Designing a minibinder against the Thoeris protein ThsB

The target is the Thoeris protein ThsB, a TIR-like domain-containing protein from Pseudomonadota.

Target sequence: MAYRNGNYTAFYVAEPFNPSALGAHATKDFQYYNTLRMWKGADVAFPFVDSHDKTYSVRDGSDWEFTLKPRLRERLRSSKNIVLILSSITANSRALREEVDYGINDQGLPVIVIYPEYSTKESLLVNGSLKQEVKNLWDNLPVFRDSMDKVPTLHVPMNKELIKTSLQDSDFMVGSKKAPGIFRYNP

Starting binder: QSSSFSSIIEIIIKMAEDFPEVKDEVEEVAEDKGDEEDLYYIFQLMFNYKEGYLTEEEARILLKKL

Modelled complex:
Amino acid sequence: MAYRNGNYTAFYVAEPFNPSALGAHATKDFQYYNTLRMWKGADVAFPFVDSHDKTYSVRDGSDWEFTLKPRLRERLRSSKNIVLILSSITANSRALREEVDYGINDQGLPVIVIYPEYSTKESLLVNGSLKQEVKNLWDNLPVFRDSMDKVPTLHVPMNKELIKTSLQDSDFMVGSKKAPGIFRYNP
Amino acid sequence: QSSSFSSIIEIIIKMAEDFPEVKDEVEEVAEDKGDEEDLYYIFQLMFNYKEGYLTEEEARILLKKL
Repeated sequence: MAYRNGNYTAFYVAEPFNPSALGAHATKDFQYYNTLRMWKGADVAFPFVDSHDKTYSVRDGSDWEFTLKPRLRERLRSSKNIVLILSSITANSRALREEVDYGINDQGLPVIVIYPEYSTKESLLVNGSLKQEVKNLWDNLPVFRDSMDKVPTLHVPMNKELIKTSLQDSDFMVGSKKAPGIFRYNP
Repeated sequence: QSSSFSSIIEIIIKMAEDFPEVKDEVEEVAEDKGDEEDLYYIFQLMFNYKEGYLTEEEARILLKKL
């Protein structure tokens, strides 16, 4: 039985990714992935287990078919869920499409969706349901929009305590997941 | 020499008013040719502090690990 302990963080990075050009590090979604790493770095008890290991792996000129795609797939196979960072600047990159498609449709991974432009659970909601403006963000990543009904998805704001709670919730881990549906924390 | 490199240093210093040690740290990283990743880490740290995602205590813990 495969050991699955990682939280696979999926986020937009402009292609081609080049870490020596500081523009890639300035991509806003990459900043939020680094927020998760910093919460863990400041507190070993923060329940984030980063599937990218200690280094976000980027290769200038690396071959998609022989290097990048097999590596992201290998990391997803050892992960218990996807942590998707989804904001107004998220674009439909090749890597994001593959991460979501393989993670959901092949691996059946639950998804914790973090909305960096929202800070409270109430800010996501109208009358107990996700706001239309939040749902409109799914159109930035059509493969997620079209695949999300295959797994349970948990929708959270950029809020440390709610993210901590979500990362500990076995209902959103592949080995113990709920039935598919759209979930959120109620006020 | 890079204008984006100098711009990031200026931004970090502006964000780091509560952390005077950051100026010295940034100047040391700028002198070390191989450490663009360290400079960007400090930028991300100060950005997260200023945005309220890190408390002062968390930021100081992370700075000490540098």

All structures and outcomes here are a model's predictions, unverified by measurement.

1. The binder's Ile8 rests against the target's Leu22, and its loop residue Leu54 against the target's Met38. Could I8M/L54A cost the binder some predicted grip? Result: Yes, the modelled grip loosens greatly, and no reliable placement emerges. Alanine may leave Met38 poorly covered, though either replacement could be responsible.

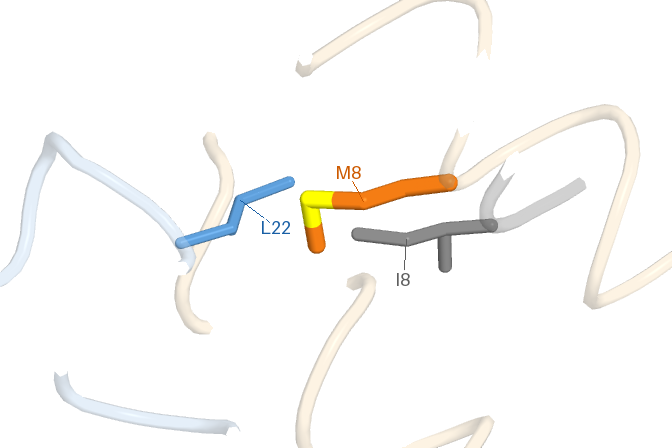
I8M near the target's Leu22, overlaid on the earlier pose, with the old side chain gray, the new orange and target residues blue. Dashes in these pictures mark polar contacts in a single prediction; the description keeps to bonds found in a majority of the models.

2. Binder Phe47, in helix 3, lies against target Gln31, while Lys65, in helix 4, hydrogen-bonds to the backbone of target Gly41. Does F47E/K65Q make a weaker predicted binder? Result: Not weaker; far stronger in the model, and this becomes the running best. Gln65 keeps the backbone bond. Glu47 and the binder's Glu51 form salt bridges with target Lys28, and binder Asn48 and Glu51 hydrogen-bond to target Gln31. This polar network plausibly explains the gain, although neither replacement is tested alone.

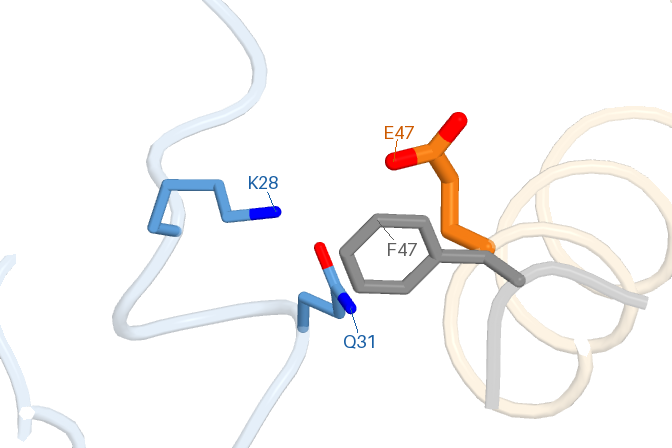
F47E with the target's Lys28 and Gln31.

3. Binder Tyr40, in helix 3, covers target Leu22, Ala26 and Phe30, while Glu51 engages target Lys28 and Gln31. Does Y40L/E51K compromise predicted binding? Result: Yes, severely; the model cannot settle on a complex. Lys51 would face a like charge, and leucine offers less surface than tyrosine.

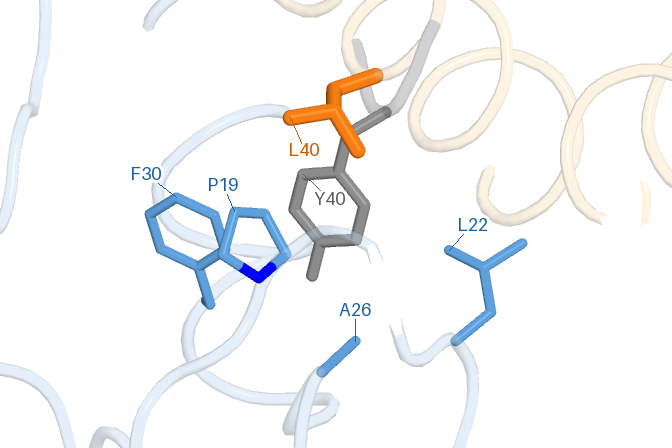
Y40L overlaid on the earlier pose, near target Leu22, Ala26 and Phe30.

4. Binder Tyr41 and Leu45, in helix 3, join Leu54 around target Met38. Does Y41R/L45F/L54A improve complementarity? Result: No, predicted binding worsens sharply, with no dependable pose. Changing charge, bulk and reach together probably disrupts the hydrophobic cradle around the methionine.

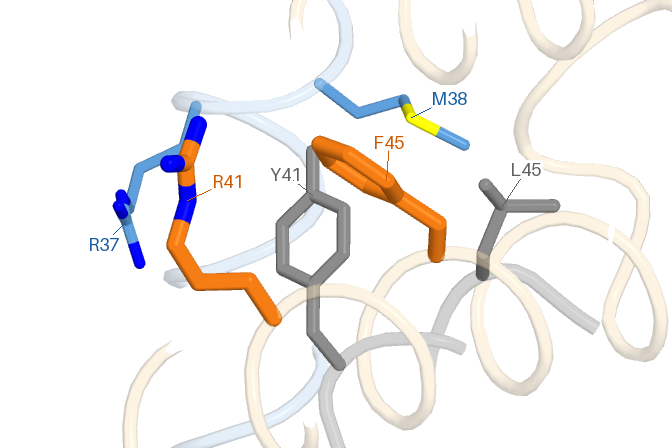
Y41R/L45F beside the target's Arg37 and Met38.

5. Binder Glu36, in helix 3, grazes target Ser20, Leu45 meets target Met38, and Glu51 bonds with target Lys28 and Gln31. How does E36K/L45Y/E51D change affinity? Result: It probably lowers it greatly, and placement becomes uncertain. Tyrosine may crowd Met38, while aspartate keeps the charge but may fall short of its partners.

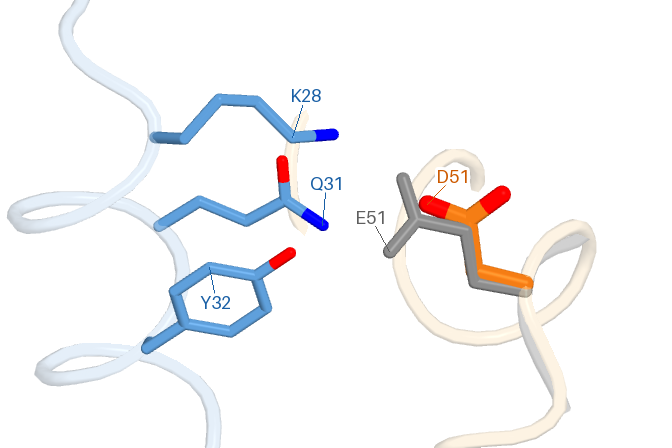
E51D overlaid on the earlier pose, near target Lys28, Gln31 and Tyr32.

6. Binder Gln44, in helix 3, contacts target Phe30 and Gln31 and hydrogen-bonds to Asn34; Glu51 pairs with target Lys28. Would you keep Q44S/E51Y or drop it? Result: Drop it; predicted binding suffers. Ser44 hydrogen-bonds to Gln31 and Asn34, but Tyr51 only brushes Lys28. Binder Ile8 and Tyr53 also lose target Leu22 and Trp39, respectively. The missing salt bridge is a likely contributor.

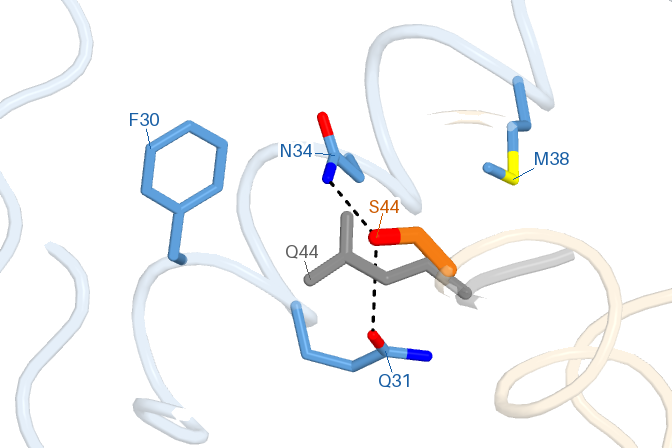
Q44S among the target's Phe30, Gln31 and Asn34.

7. Binder Ile11, in helix 1, touches target Leu22, and Gln44 sits among target Phe30, Gln31 and Asn34. Could I11E/Q44V cost some predicted grip? Result: No, the modelled grip stays about as before, and the running best stands. Glu11 still reaches Leu22. Val44 contacts Gln31 and target Met38, which binder Asn48 no longer touches. The hydrogen bond to Asn34 seems dispensable, perhaps offset by nonpolar contact.

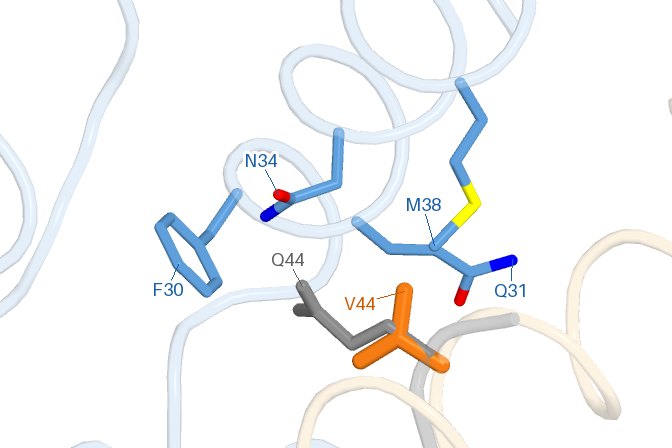
Q44V with the target's Gln31, Asn34 and Met38.

8. Binder Glu36 skims target Ser20, Tyr40 covers the target's Leu22 patch, and Ile61, in helix 4, meets target Ala42. Does E36A/Y40A/I61L make a weaker predicted binder? Result: Yes, a weaker one in the model. Ala36 settles against Ser20 and Leu61 retains Ala42, but Ala40 scarcely reaches target Ala21 and Leu22. Binder Phe5 gains contact with Leu22 as Ile11 and Phe43 lose it. Removing the broad aromatic ring is the likeliest cost.

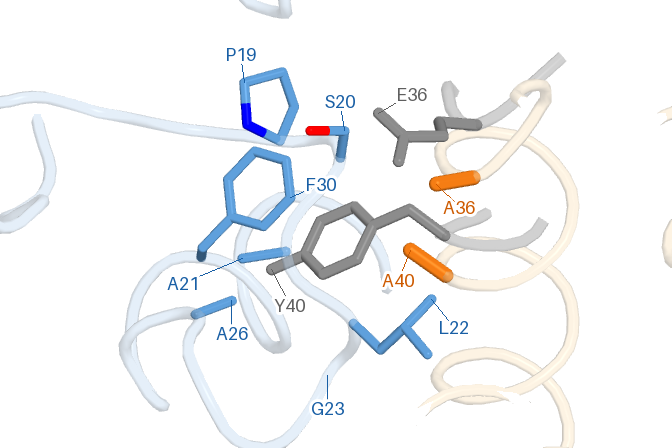
Y40A/E36A near the target's Ser20, Ala21, Leu22 and Phe30.

9. Binder Ile8, in helix 1, contacts target Ser20 and Leu22, while Glu51 bonds with target Lys28 and Gln31. Does I8K/E51F compromise predicted binding? Result: Yes, badly. Neither new residue holds a lasting contact. Binder Tyr40 gains target Gly23, but Glu47 loses its salt bridge, and Ile11 and Tyr53 lose contacts too. A charge at a hydrophobic site and a ring at a polar site both appear mismatched.

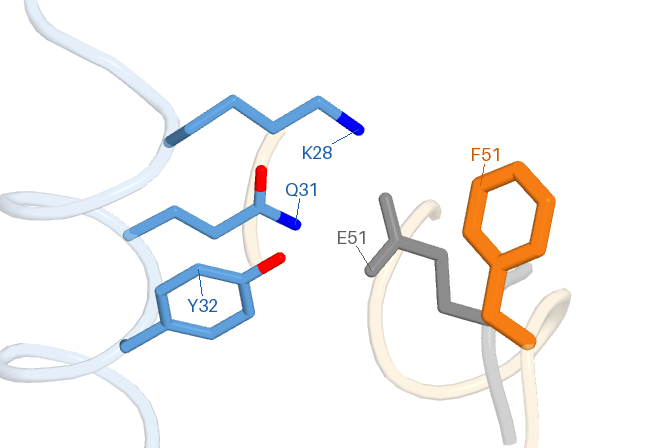
E51F near the target's Lys28, Gln31 and Tyr32.

10. Binder Glu51 pairs with target Lys28, and loop residue Tyr53 nestles among target Tyr32, Thr35, Trp39 and Met158. Binder Glu58, in helix 4, touches target Ala42 and forms a salt bridge with Lys160. Does E51N/Y53W/E58F improve complementarity? Result: No, predicted binding is far worse, without a credible pose. Both acidic side chains are gone, and tryptophan may overfill the pocket.

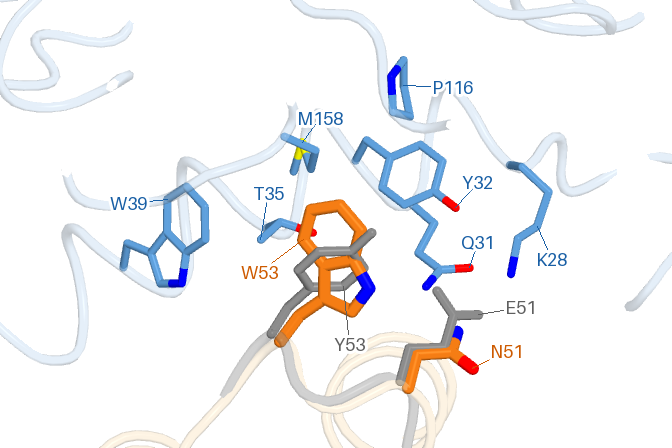
Y53W/E51N overlaid on the earlier pose, near target Lys28, Tyr32, Trp39 and Met158.

11. Binder Glu36 lightly touches target Ser20, and Leu45 presses against target Met38. How does E36Q/L45T change affinity? Result: It probably lowers it greatly. The binder shifts, Gln36 finds no stable partner, and Thr45 hardly reaches Met38. Binder Ile11 and Phe43 leave target Leu22, and Glu47 leaves target Lys28. Since candidates with larger rings at 45 also fare poorly, leucine's size may suit this spot.

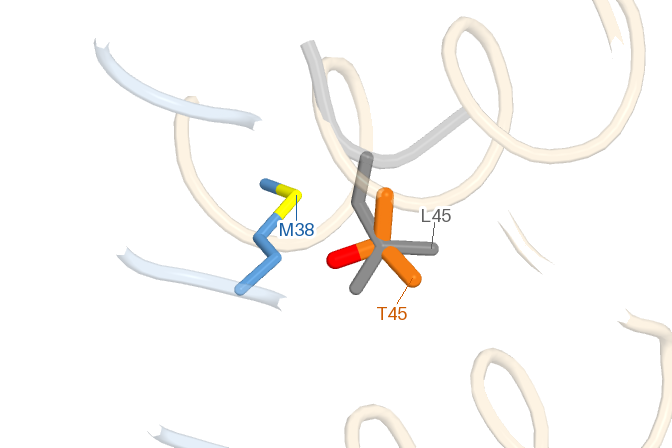
L45T beside the target's Met38.

12. Binder Glu58 pairs with target Lys160, and Gln65 bonds to the backbone of target Gly41. Would you keep E58T/Q65S or drop it? Result: Drop it; predicted binding suffers heavily, and the pose is unresolved. These short, neutral side chains may be unable to sustain either link.

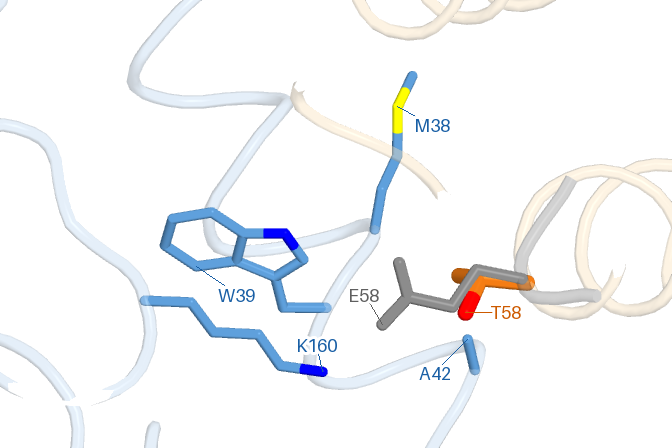
E58T overlaid on the earlier pose, near target Ala42 and Lys160.

13. Binder Leu54 flanks target Met38, and Glu58 faces target Lys160. Could L54S/E58R cost some predicted grip? Result: Yes, the modelled grip loosens drastically, leaving no trustworthy placement. Serine gives up hydrophobic surface, and arginine would likely repel the lysine.

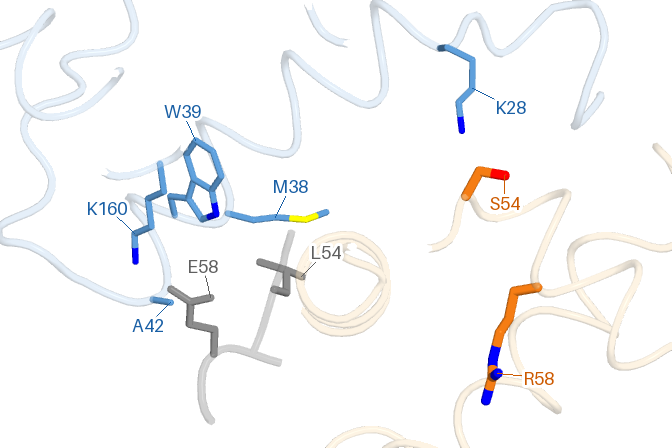
E58R/L54S overlaid on the earlier pose, near target Met38 and Lys160.

14. Binder Glu58 and Ile61 both touch target Ala42, with Glu58 extending to Lys160. Does E58D/I61F make a weaker predicted binder? Result: Yes, far weaker, and the model cannot place it reliably. Charge alone may not suffice without glutamate's length, or phenylalanine may be too bulky.

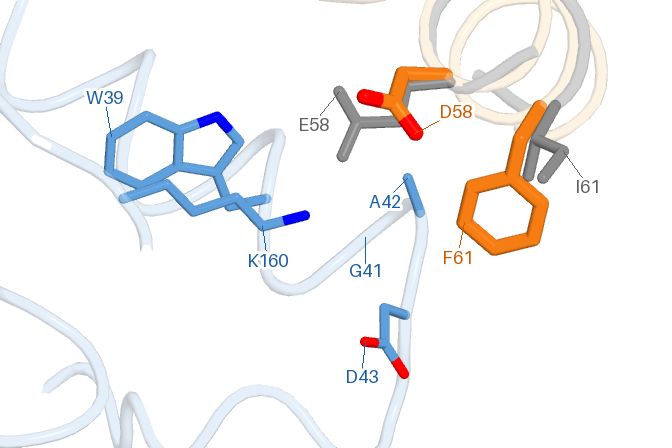
E58D/I61F overlaid on the earlier pose, near target Ala42 and Lys160.

15. Binder Glu58, Ile61 and Leu62 surround target Ala42; Glu58 also reaches target Lys160, and Leu62 target Met38 and Gly41. Does E58H/I61A/L62Y compromise predicted binding? Result: Yes, gravely, with no convincing pose. Histidine lacks the negative charge, alanine may leave a gap, and tyrosine may crowd the target's helix.

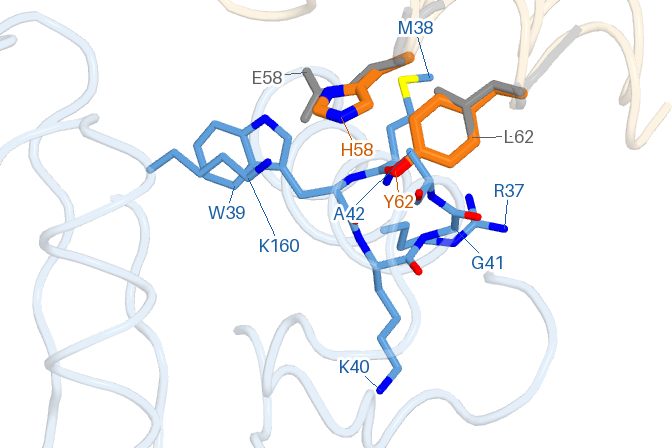
L62Y/E58H overlaid on the earlier pose, near target Met38, Gly41, Ala42 and Lys160.

16. Binder Glu36 grazes target Ser20, while Tyr53 sits among target Tyr32, Thr35, Trp39 and Met158, its backbone hydrogen-bonded to Trp39. Does E36A/Y53L improve complementarity? Result: Yes, predicted binding improves, and this becomes the running best. Leu53 preserves those contacts, and Ala36 brushes target Leu22. Binder Asn48 and Glu51 newly rest against target Gln31 and Tyr32, respectively, while Ile11 and Phe43 lose Leu22. Leucine may fit the pocket more easily, but the credit cannot be divided.

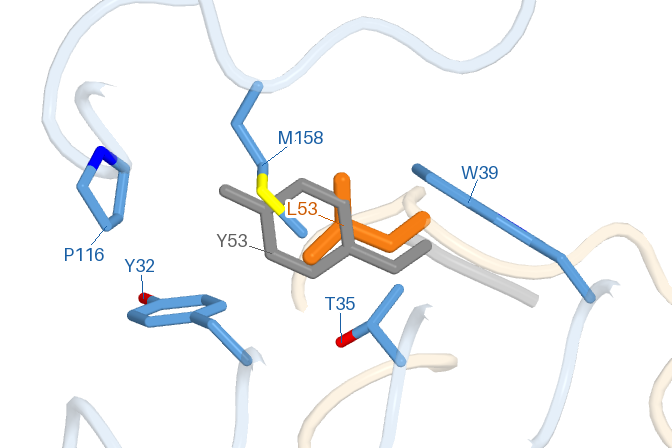
Y53L among the target's Tyr32, Thr35, Trp39 and Met158.

17. Binder Ser4, in helix 1, and Glu25, in helix 2, have no regular target contact; Leu62 meets target Met38, Gly41 and Ala42. How does S4L/E25L/L62V change affinity? Result: It probably raises it, and the candidate becomes the running best. Leu4 skims target Ser20, Leu25 stays clear of the target, and Val62 retains Met38 and Ala42. Binder Tyr41 gains target Asn34 and Arg37. Valine may allow closer seating, though the contacts do not single out a cause.

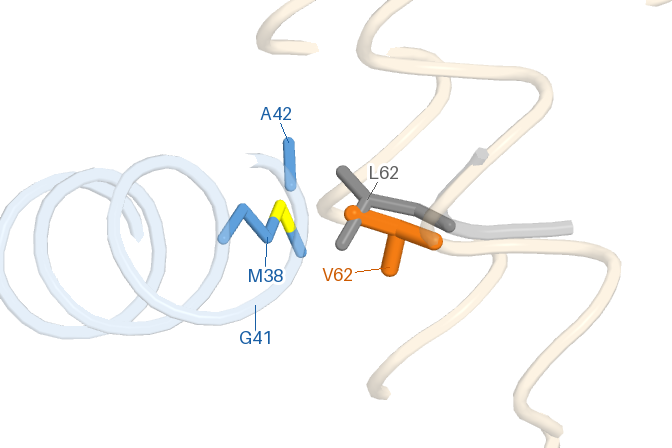
L62V with the target's Met38, Gly41 and Ala42.

The overall best carries S4L/E25L/E36A/F47E/Y53L/L62V/K65Q. It is predicted to bind far better than the starting design, with a confidently modelled interface.

Final binder: QSSLFSSIIEIIIKMAEDFPEVKDLVEEVAEDKGDAEDLYYIFQLMENYKEGLLTEEEARIVLKQL

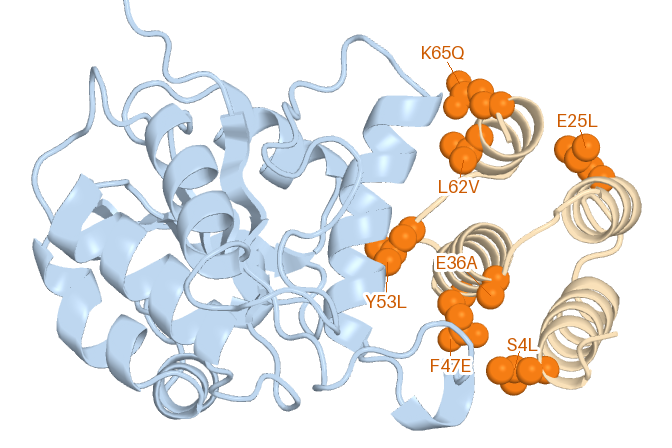
The final complex, with the target pale blue, the binder pale orange and side chains that differ from the start as orange spheres.

The predictions favor hydrophobic cover for the target's Met38, from binder Tyr41, Leu45, Leu54 and Val62, and for its Leu22, from binder Ile8, Tyr40 and Phe43. They favor leucine at binder position 53, in the target's Tyr32 and Trp39 pocket, and a medium aliphatic side chain at 61, against target Ala42. Among polar contacts, they favor glutamates at 47 and 51 facing target Lys28, glutamate at 58 facing target Lys160, Asn48 bonding to target Gln31 and Thr35, and Gln65 reaching the backbone of target Gly41. Binder positions 11 and 44 appear more tolerant.

The predictions disfavor replacing Glu51 or Glu58, even with aspartate, shrinking Tyr40, Leu45 or Leu54, and placing rings at 45, 61 or 62. Because every candidate combines replacements, each single-position preference remains an inference.